# Fitting a nanobody to a Chitinophaga DUF3592 protein

Our target is a DUF3592 domain-containing protein from Chitinophaga: MNNQTANILHRINRSLPYLFFGALICMGIGYWIMQYRLKQHYVLTVGTVLEYNINSRGPGGTVKYAYKVKGKLYYSSNPYPEIHRSGKDSIVGKQFPVAYDTADVDNSRILITTKRFKEFSIPFPDSLLWIEDYETDW

Our starting binder is this nanobody: QVQLQESGGGLVQAGGSLRLSCAVSGITVSSNNMYWYRQAPGKQRELVAIIWTDGDAPYADSAKGRFTISRDNTKNTVYLQMDNLKPEDTAVYYCNALIGGTNYWGQGTQVTVSS

The two are predicted to dock like this:
Amino acid sequence: MNNQTANILHRINRSLPYLFFGALICMGIGYWIMQYRLKQHYVLTVGTVLEYNINSRGPGGTVKYAYKVKGKLYYSSNPYPEIHRSGKDSIVGKQFPVAYDTADVDNSRILITTKRFKEFSIPFPDSLLWIEDYETDW
Amino acid sequence: QVQLQESGGGLVQAGGSLRLSCAVSGITVSSNNMYWYRQAPGKQRELVAIIWTDGDAPYADSAKGRFTISRDNTKNTVYLQMDNLKPEDTAVYYCNALIGGTNYWGQGTQVTVSS
Repeated sequence: MNNQTANILHRINRSLPYLFFGALICMGIGYWIMQYRLKQHYVLTVGTVLEYNINSRGPGGTVKYAYKVKGKLYYSSNPYPEIHRSGKDSIVGKQFPVAYDTADVDNSRILITTKRFKEFSIPFPDSLLWIEDYETDW
Repeated sequence: QVQLQESGGGLVQAGGSLRLSCAVSGITVSSNNMYWYRQAPGKQRELVAIIWTDGDAPYADSAKGRFTISRDNTKNTVYLQMDNLKPEDTAVYYCNALIGGTNYWGQGTQVTVSS
């Protein structure tokens, strides 16, 4: 391996952190755009929680759920750091509102906690007040 | 007096199939969402499949493509067809109904999948 090849590899290695940082920013912007669109143009349906996968590192977990739009079944997942792990057995199998983007039905959010209803400016239902026992300040 | 009674469990080799049955009384299976859960030794109980009142059925990731939930409204019975079984499917399988915030459980049926 000659000195030109070693110098090229060194330059590539020094730029790698900036490339990873740039990619993370682009993915974050894309995620925020999808959330913004969903909050502007959503329709509500009913979803059922299938799983609550507790994070091995960090608070809460990930909710996996199913919902229907025009007779077709969809699956999605959302992170839920604010649902304490003790709430897992209480939410699995139960139904909650799902907001979906009519232009992109796979872009959806299940609404379980007071925080998430507030993000959509939807009043928290009295029938879900028991969720507060499991909701943390995250 | 809701009662759920599972049957059809047993020992099967990996790659094999079993059909579980849940005989239901006190409610009608066509009017209530019906559930299959499972619990492996030392693990928390997990949802496997749901059949909704309209007949559509979502599945947990571990069951998709291998398990099929169904019902027979004339026999008031729910089924779980399990195909391509794996050792990690070894568990006690429970039929469940959630009615008015109350969970009703059967006694469970043991499924053991040998390698």

The site lies mostly on the target's strands. There, Thr48, Leu50, Ala66, Leu73 and Tyr75 form a largely nonpolar patch, which the nanobody covers with its CDR2 loop. CDR1 and CDR3 meet target Gly93, Lys94 and Gln95, and the target presents further positive charges at Lys64, Lys68 and Lys88.

Numbering runs sequentially along each chain, without an antibody scheme. Every structure here is computed rather than measured, as is every verdict on whether an edit strengthens binding, weakens it or leaves it alone. Each mutant is made from, and compared with, the best design so far, which we call the template.

## Mutant 1

We begin with three edits to the binder: Asn33 to Leu, Thr53 to Arg and Pro58 to Ile. Asn33 grazes target Gln95, Thr53 has no regular partner, and Pro58 rests on target Leu50, Ala66 and Tyr75.

The mutant ranks far lower, with no reliable placement on the target. Proline has the most contact to lose, which makes its removal a suspect, but the edits cannot be separated.

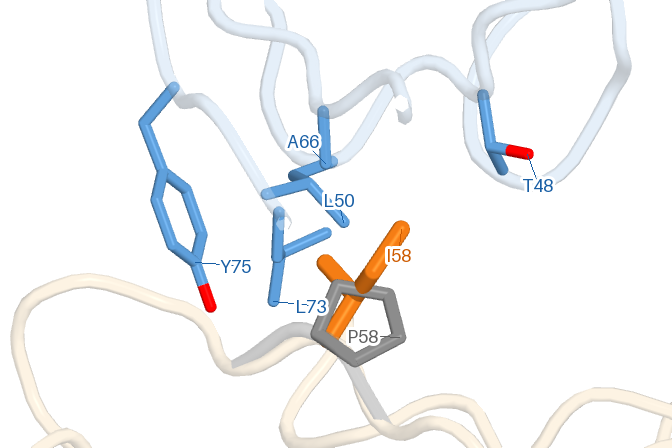
Pro58 to Ile, overlaid on the template's pose, with the old side chain gray, the new one orange, and target residues including Leu50, Ala66 and Tyr75 blue. Throughout, dashed lines are the polar contacts of just the one model drawn; the text counts only contacts that most of the models share.

## Mutant 2

Next comes Leu98 to Asp, in CDR3. The leucine lies against target Lys94.

This mutant is predicted to bind far more tightly, and it becomes the template. Asp98 forms a salt bridge with the same lysine. Leucine can offer a lysine only nonpolar contact, whereas a carboxylate answers its positive charge. The edit stands alone, so it earns the credit, and charge pairing is the likely reason.

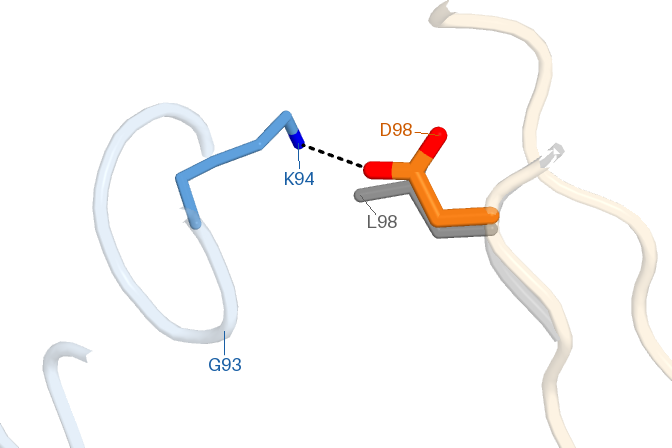
Leu98 to Asp, beside target Gly93 and Lys94.

## Mutant 3

Now take Trp52 to Leu and Pro58 to Leu, both in CDR2. The tryptophan covers target Ala66, Lys68 and Leu73, while the proline meets target Leu50, Ala66, Leu73 and Tyr75.

The pair is computed to be unfavorable. Leu52 only brushes target Gln95. Leu58 stays on the patch but trades target Tyr75 for Thr48. Binder Ile50 also loses its packing, and binder Tyr59 its backbone hydrogen bond to target Tyr75. Being hydrophobic is apparently not enough here; shape seems to matter too.

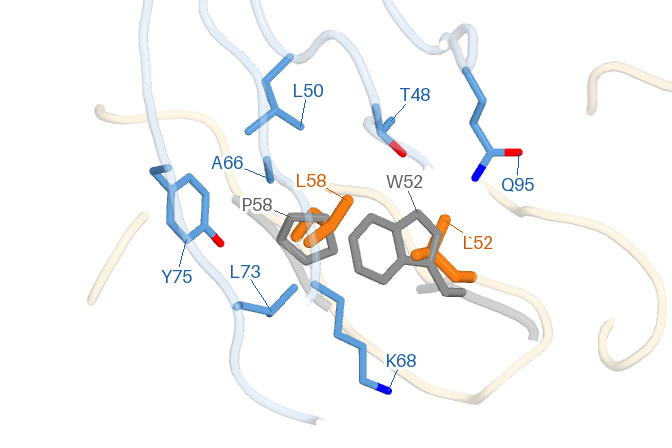
Trp52 to Leu and Pro58 to Leu, with target Thr48, Ala66, Lys68, Leu73 and Tyr75.

## Mutant 4

Here Ala57 to Gly accompanies Pro58 to Leu. Ala57 is at the fringe of target Leu73 and Tyr75, and Pro58 sits on the nonpolar patch.

Predicted binding is much weaker, and no dependable complex emerges. Proline restricts the backbone and glycine frees it, so together these edits may leave CDR2 too loose.

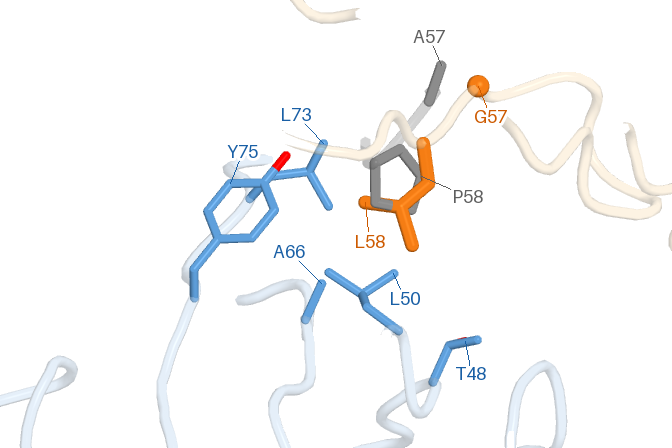
Ala57 to Gly and Pro58 to Leu, near target Leu50, Ala66, Leu73 and Tyr75.

## Mutant 5

This mutant combines Tyr35 to Ile, Ile50 to Leu and Ala57 to Gly. Tyr35, in CDR1, touches target Gly93 and hydrogen-bonds to its backbone. In CDR2, Ile50 contacts target Thr48 and Leu50, and Ala57 skims target Leu73 and Tyr75.

It ranks higher, and all three edits join Asp98 in the template. Ile35 keeps contact with target Gly93 without the hydrogen bond, binder Leu50 keeps target Thr48, and Gly57 just reaches target Leu73. Elsewhere, Trp52 gains packing against target Tyr67 and Asp98 against target Lys94, while binder Ala60 leaves target Glu51. The interface may settle a little differently, though we cannot say which edit is responsible. Gly57 is evidently acceptable in this company, with Pro58 intact.

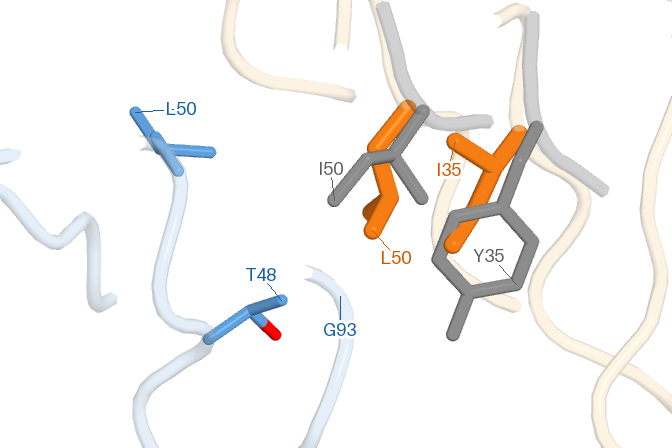
Tyr35 to Ile and Ile50 to Leu, with target Thr48, Leu50 and Gly93.

## Mutant 6

Consider Ser31 to Thr, Ile35 to Tyr and Pro58 to Leu. Ser31, in CDR1, makes no lasting contact, Ile35 touches target Gly93, and Pro58 occupies the nonpolar patch.

The result ranks far below the template, and its position on the target is uncertain. Tyr35 was compatible with earlier templates, whereas Leu58 keeps appearing in losing mutants, so suspicion falls mainly on the latter.

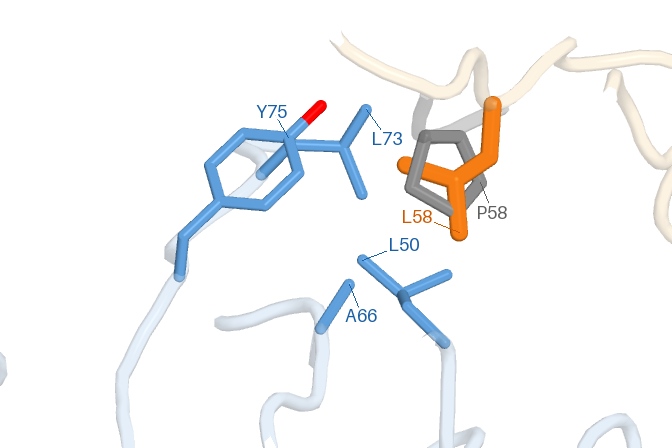
Pro58 to Leu, among target Leu50, Ala66, Leu73 and Tyr75.

## Mutant 7

The edits are Leu50 to Ile and Asp54 to Arg, both in CDR2. Binder Leu50 leans on target Thr48, and Asp54 lies against target Lys68 in a salt bridge.

They are computed to be strongly unfavorable, leaving no trustworthy contacts to inspect. Ile50 has served before, so charge reversal is the likelier cause: arginine would put a positive group next to the target's lysine.

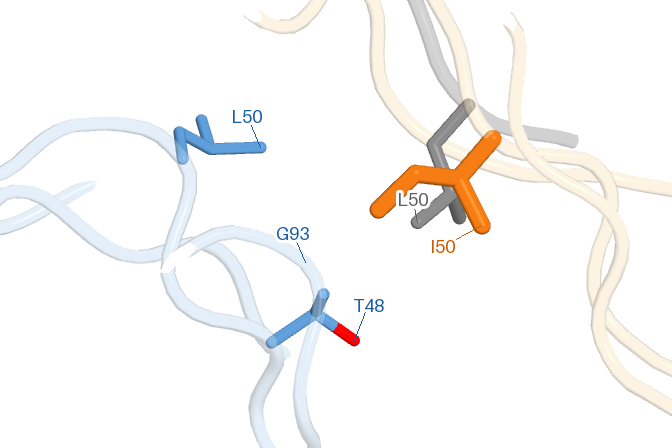
Binder Leu50 to Ile, beside target Thr48, Leu50 and Gly93.

## Mutant 8

Staying in CDR2, we have Leu50 to Trp, Asp54 to Gly and Tyr59 to Ile. The first two positions meet target Thr48 and Lys68, respectively, and the backbone of Tyr59 hydrogen-bonds to target Tyr75.

This mutant is predicted to bind much more weakly and cannot be placed with confidence. Tryptophan may be too bulky for position 50, and glycine has no charge to offer the lysine. Either could contribute.

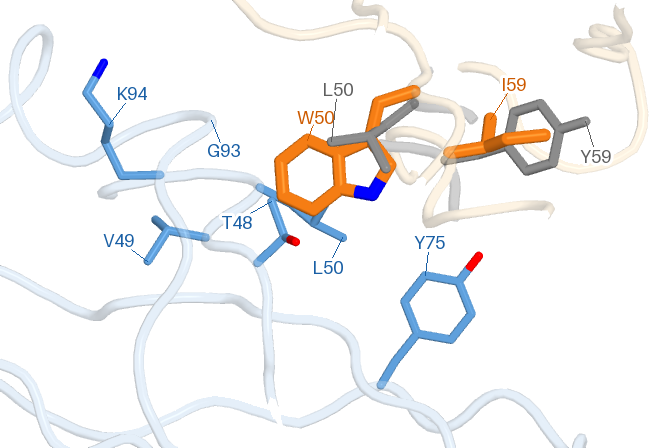
Leu50 to Trp and Tyr59 to Ile, overlaid on the template's pose near target Thr48, Leu50, Tyr75 and Gly93.

## Mutant 9

What about Asp56 to Tyr, Pro58 to Ala and Asp98 to Tyr? The aspartates form salt bridges with target Lys68 and Lys94, respectively, and the proline contacts target Leu50, Ala66, Leu73 and Tyr75.

The combination ranks far lower. Both tyrosines lie against their lysines, and Tyr56 adds a hydrogen bond to the backbone of target Gly71, but both salt bridges are gone. Ala58 reaches only target Leu73 and Tyr75. The new contacts seem a poor exchange for charge pairing and fuller coverage of the patch.

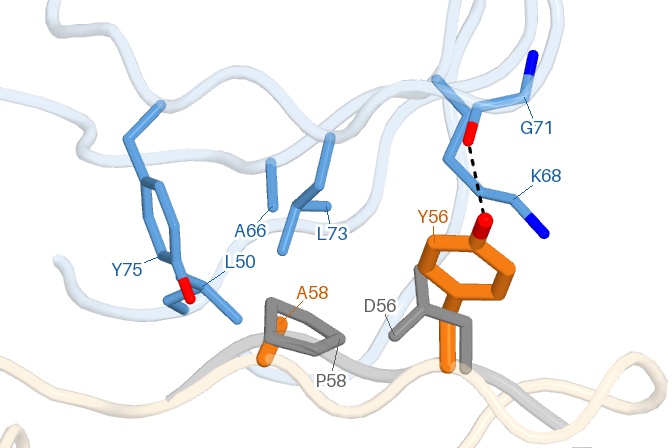
Asp56 to Tyr and Pro58 to Ala, with target Lys68, Gly71, Leu73 and Tyr75.

## Mutant 10

We turn to Asn33 to Arg and Leu50 to Phe. Asn33 makes marginal contact with target Gln95, and binder Leu50 sits against target Thr48.

These edits are computed to be highly unfavorable, and no clear binding arrangement is found. Both enlarge a side chain, so crowding is plausible. Arginine also brings positive charge toward a lysine-rich surface.

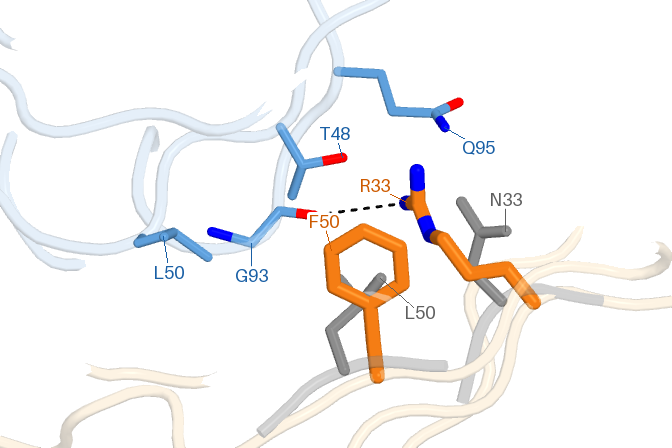
Asn33 to Arg and Leu50 to Phe, near target Thr48, Leu50, Gly93 and Gln95.

## Mutant 11

This one carries Ile35 to Tyr, Pro58 to Ile and Asn103 to Glu. Ile35 meets target Gly93, Pro58 meets the nonpolar patch, and Asn103, in CDR3, grazes target Lys94.

It ranks much lower, without a convincing complex. An acid near a lysine sounds attractive, but any benefit is hidden here, possibly by the cost of replacing proline with a branched side chain.

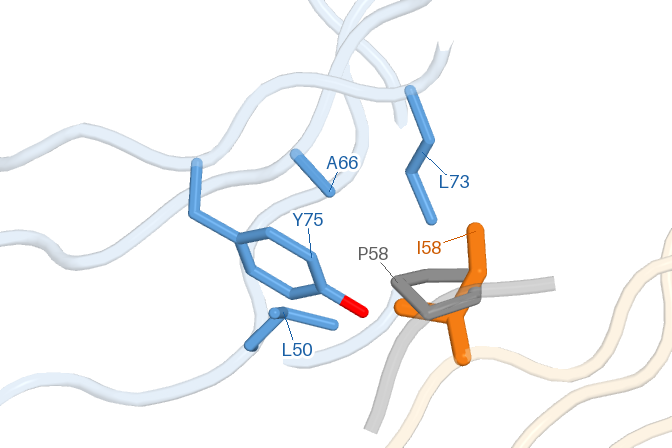
Pro58 to Ile, with target Leu50, Ala66, Leu73 and Tyr75.

## Mutant 12

Next are Ile35 to Val, Trp52 to Phe and Tyr59 to Asn. Ile35 contacts target Gly93, and Tyr59 bonds through its backbone to target Tyr75. Trp52 spans target Ala66, Tyr67, Lys68 and Leu73 and hydrogen-bonds to target Thr48.

Far weaker binding is predicted, and the binder's placement is unresolved. All three side chains shrink. Phenylalanine remains aromatic but lacks the breadth and the hydrogen-bond donor of tryptophan, which may explain part of the loss.

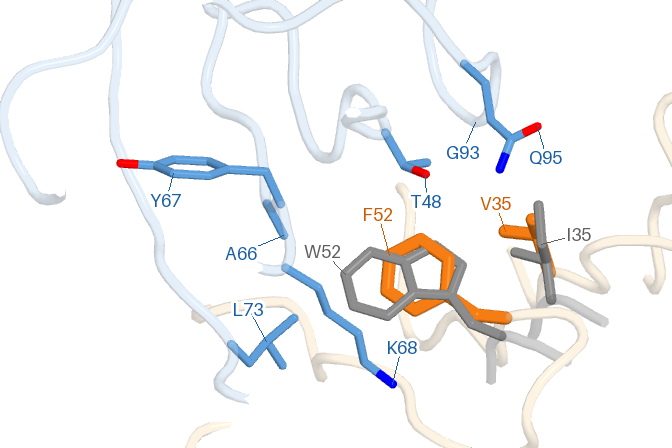
Trp52 to Phe and Ile35 to Val, with target Thr48, Ala66, Tyr67, Lys68, Leu73 and Gly93.

## Mutant 13

Here we have Asn33 to Gln and Tyr59 to Phe. Asn33 scarcely reaches target Gln95, while Tyr59 makes its backbone hydrogen bond to target Tyr75.

The mutant is predicted to bind more tightly and takes over as the template. Gln33 lies against target Gln95 and hydrogen-bonds to it, to target Thr48 and to the backbone of target Gly93. Phe59 preserves the backbone bond, which needs no side-chain hydroxyl, while binder Gln44 loses packing against target Lys88. Glutamine's extra methylene probably brings its amide within reach of these partners, although neither edit is tested alone.

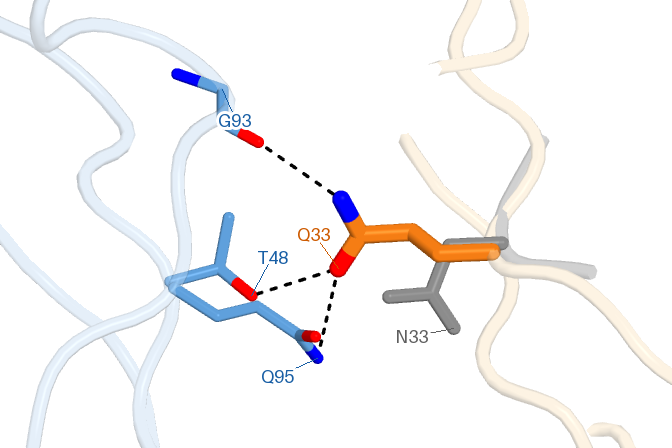
Asn33 to Gln, beside target Thr48, Gly93 and Gln95.

## Mutant 14

Now come Leu50 to Pro and Asp56 to Asn. Binder Leu50 touches target Thr48, and Asp56 pairs with the charge of target Lys68.

This mutant ranks far lower, and its contacts cannot be read reliably. Proline removes a backbone hydrogen-bond donor and may distort the start of CDR2, while neutral asparagine cannot sustain a salt bridge.

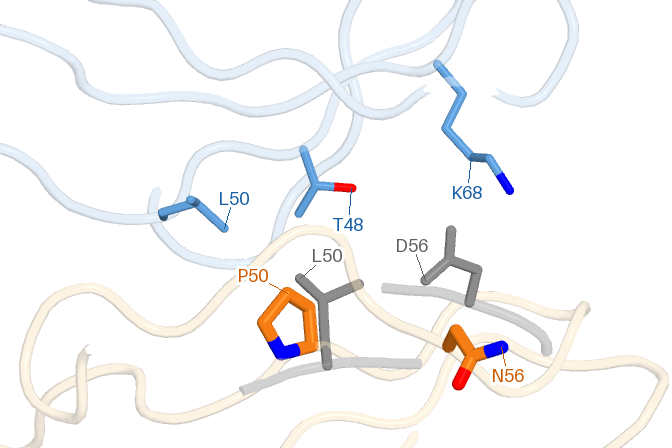
Leu50 to Pro and Asp56 to Asn, overlaid on the template's pose with target Thr48, Leu50 and Lys68.

## Mutant 15

Take Ile35 to Tyr, Trp52 to Glu and Phe59 to Tyr. Ile35 rests on target Gly93, Trp52 bonds to target Thr48 and covers the surface around target Ala66, and Phe59 holds the backbone bond to target Tyr75.

The set is computed to be very unfavorable. Tyr35 regains its bond to target Gly93, Tyr59 keeps the backbone bond, and Glu52 forms a salt bridge with target Lys68. However, binder Asp56 loses its own bridge to that lysine, and binder Gln33 loses its bonds to target Thr48 and Gly93. The new acid appears merely to displace an existing partner, at the price of tryptophan's broad packing.

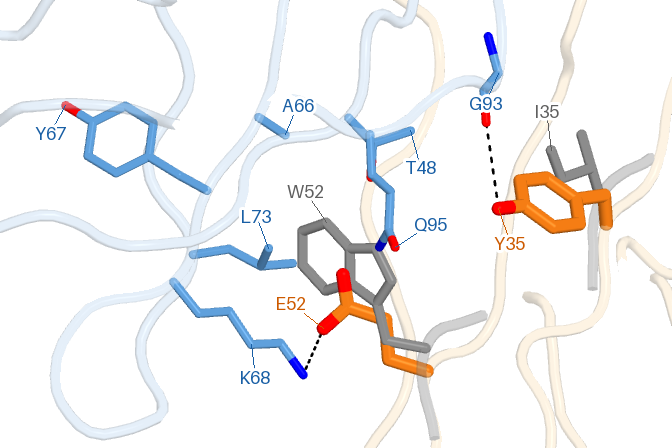
Trp52 to Glu and Ile35 to Tyr, with target Thr48, Ala66, Lys68, Leu73 and Gly93.

## Mutant 16

The edits here are Ile35 to Leu and Asp56 to Asn. Ile35 contacts target Gly93, and Asp56 forms a salt bridge with target Lys68.

Binding is predicted to be much weaker. Leu35 still touches the glycine and Asn56 the lysine, but the salt bridge disappears, and binder Trp52 loses contact with that lysine too. Because asparagine is close to aspartate in size, the missing charge is the leading explanation, though Leu35 may contribute.

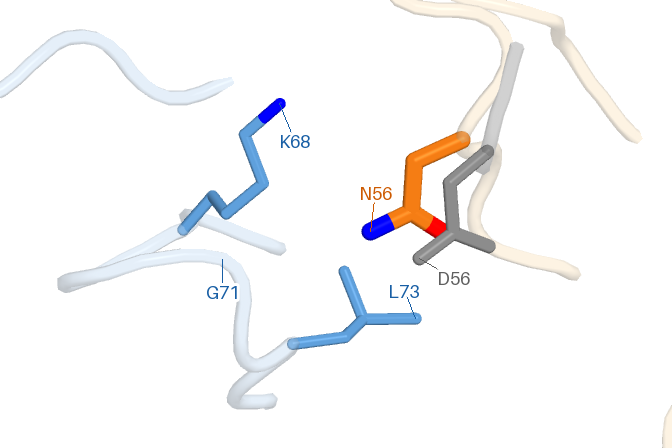
Asp56 to Asn, near target Lys68, Gly71 and Leu73.

## What this target wants

The best design is mutant 13, which ranks far higher than the start and has a confidently predicted interface. It carries Asn33 to Gln, Tyr35 to Ile, Ile50 to Leu, Ala57 to Gly, Tyr59 to Phe and Leu98 to Asp.

Here is its sequence: QVQLQESGGGLVQAGGSLRLSCAVSGITVSSNQMIWYRQAPGKQRELVALIWTDGDGPFADSAKGRFTISRDNTKNTVYLQMDNLKPEDTAVYYCNADIGGTNYWGQGTQVTVSS

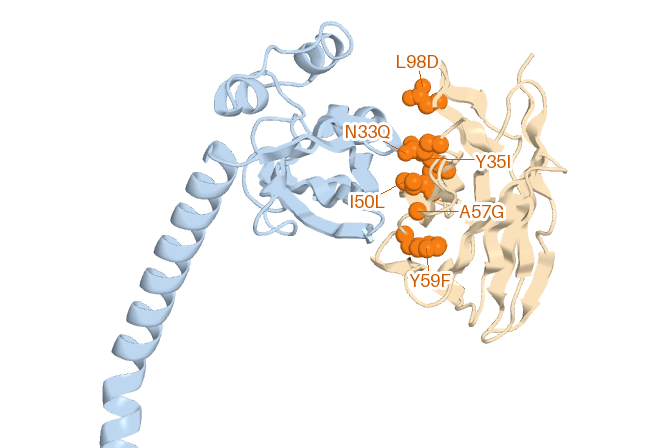
The whole final complex, with the target pale blue, the binder pale orange, and side chains that differ from the start as orange spheres.

The predictions favor acids facing the target's lysines. Binder Asp98 opposite target Lys94 is the clearest case, since that edit is tested alone. Binder Asp54 and Asp56 share target Lys68, and the unedited framework residue Asp61 pairs with target Lys64.

On the nonpolar patch, they favor the binder's broad Trp52 and compact, rigid Pro58, with a medium-sized aliphatic residue at position 50. Around target Gly93, the preferred combination is a long, neutral amide at binder position 33 and isoleucine at 35. Binder position 59 works through its backbone and is aromatic in every template.

The predictions argue against neutralizing or reversing the acids at 54, 56 and 98, replacing Trp52 or Pro58, and putting an aromatic ring or proline at binder position 50. Those warnings all come from combined edits, so the cost of each individual change remains an inference.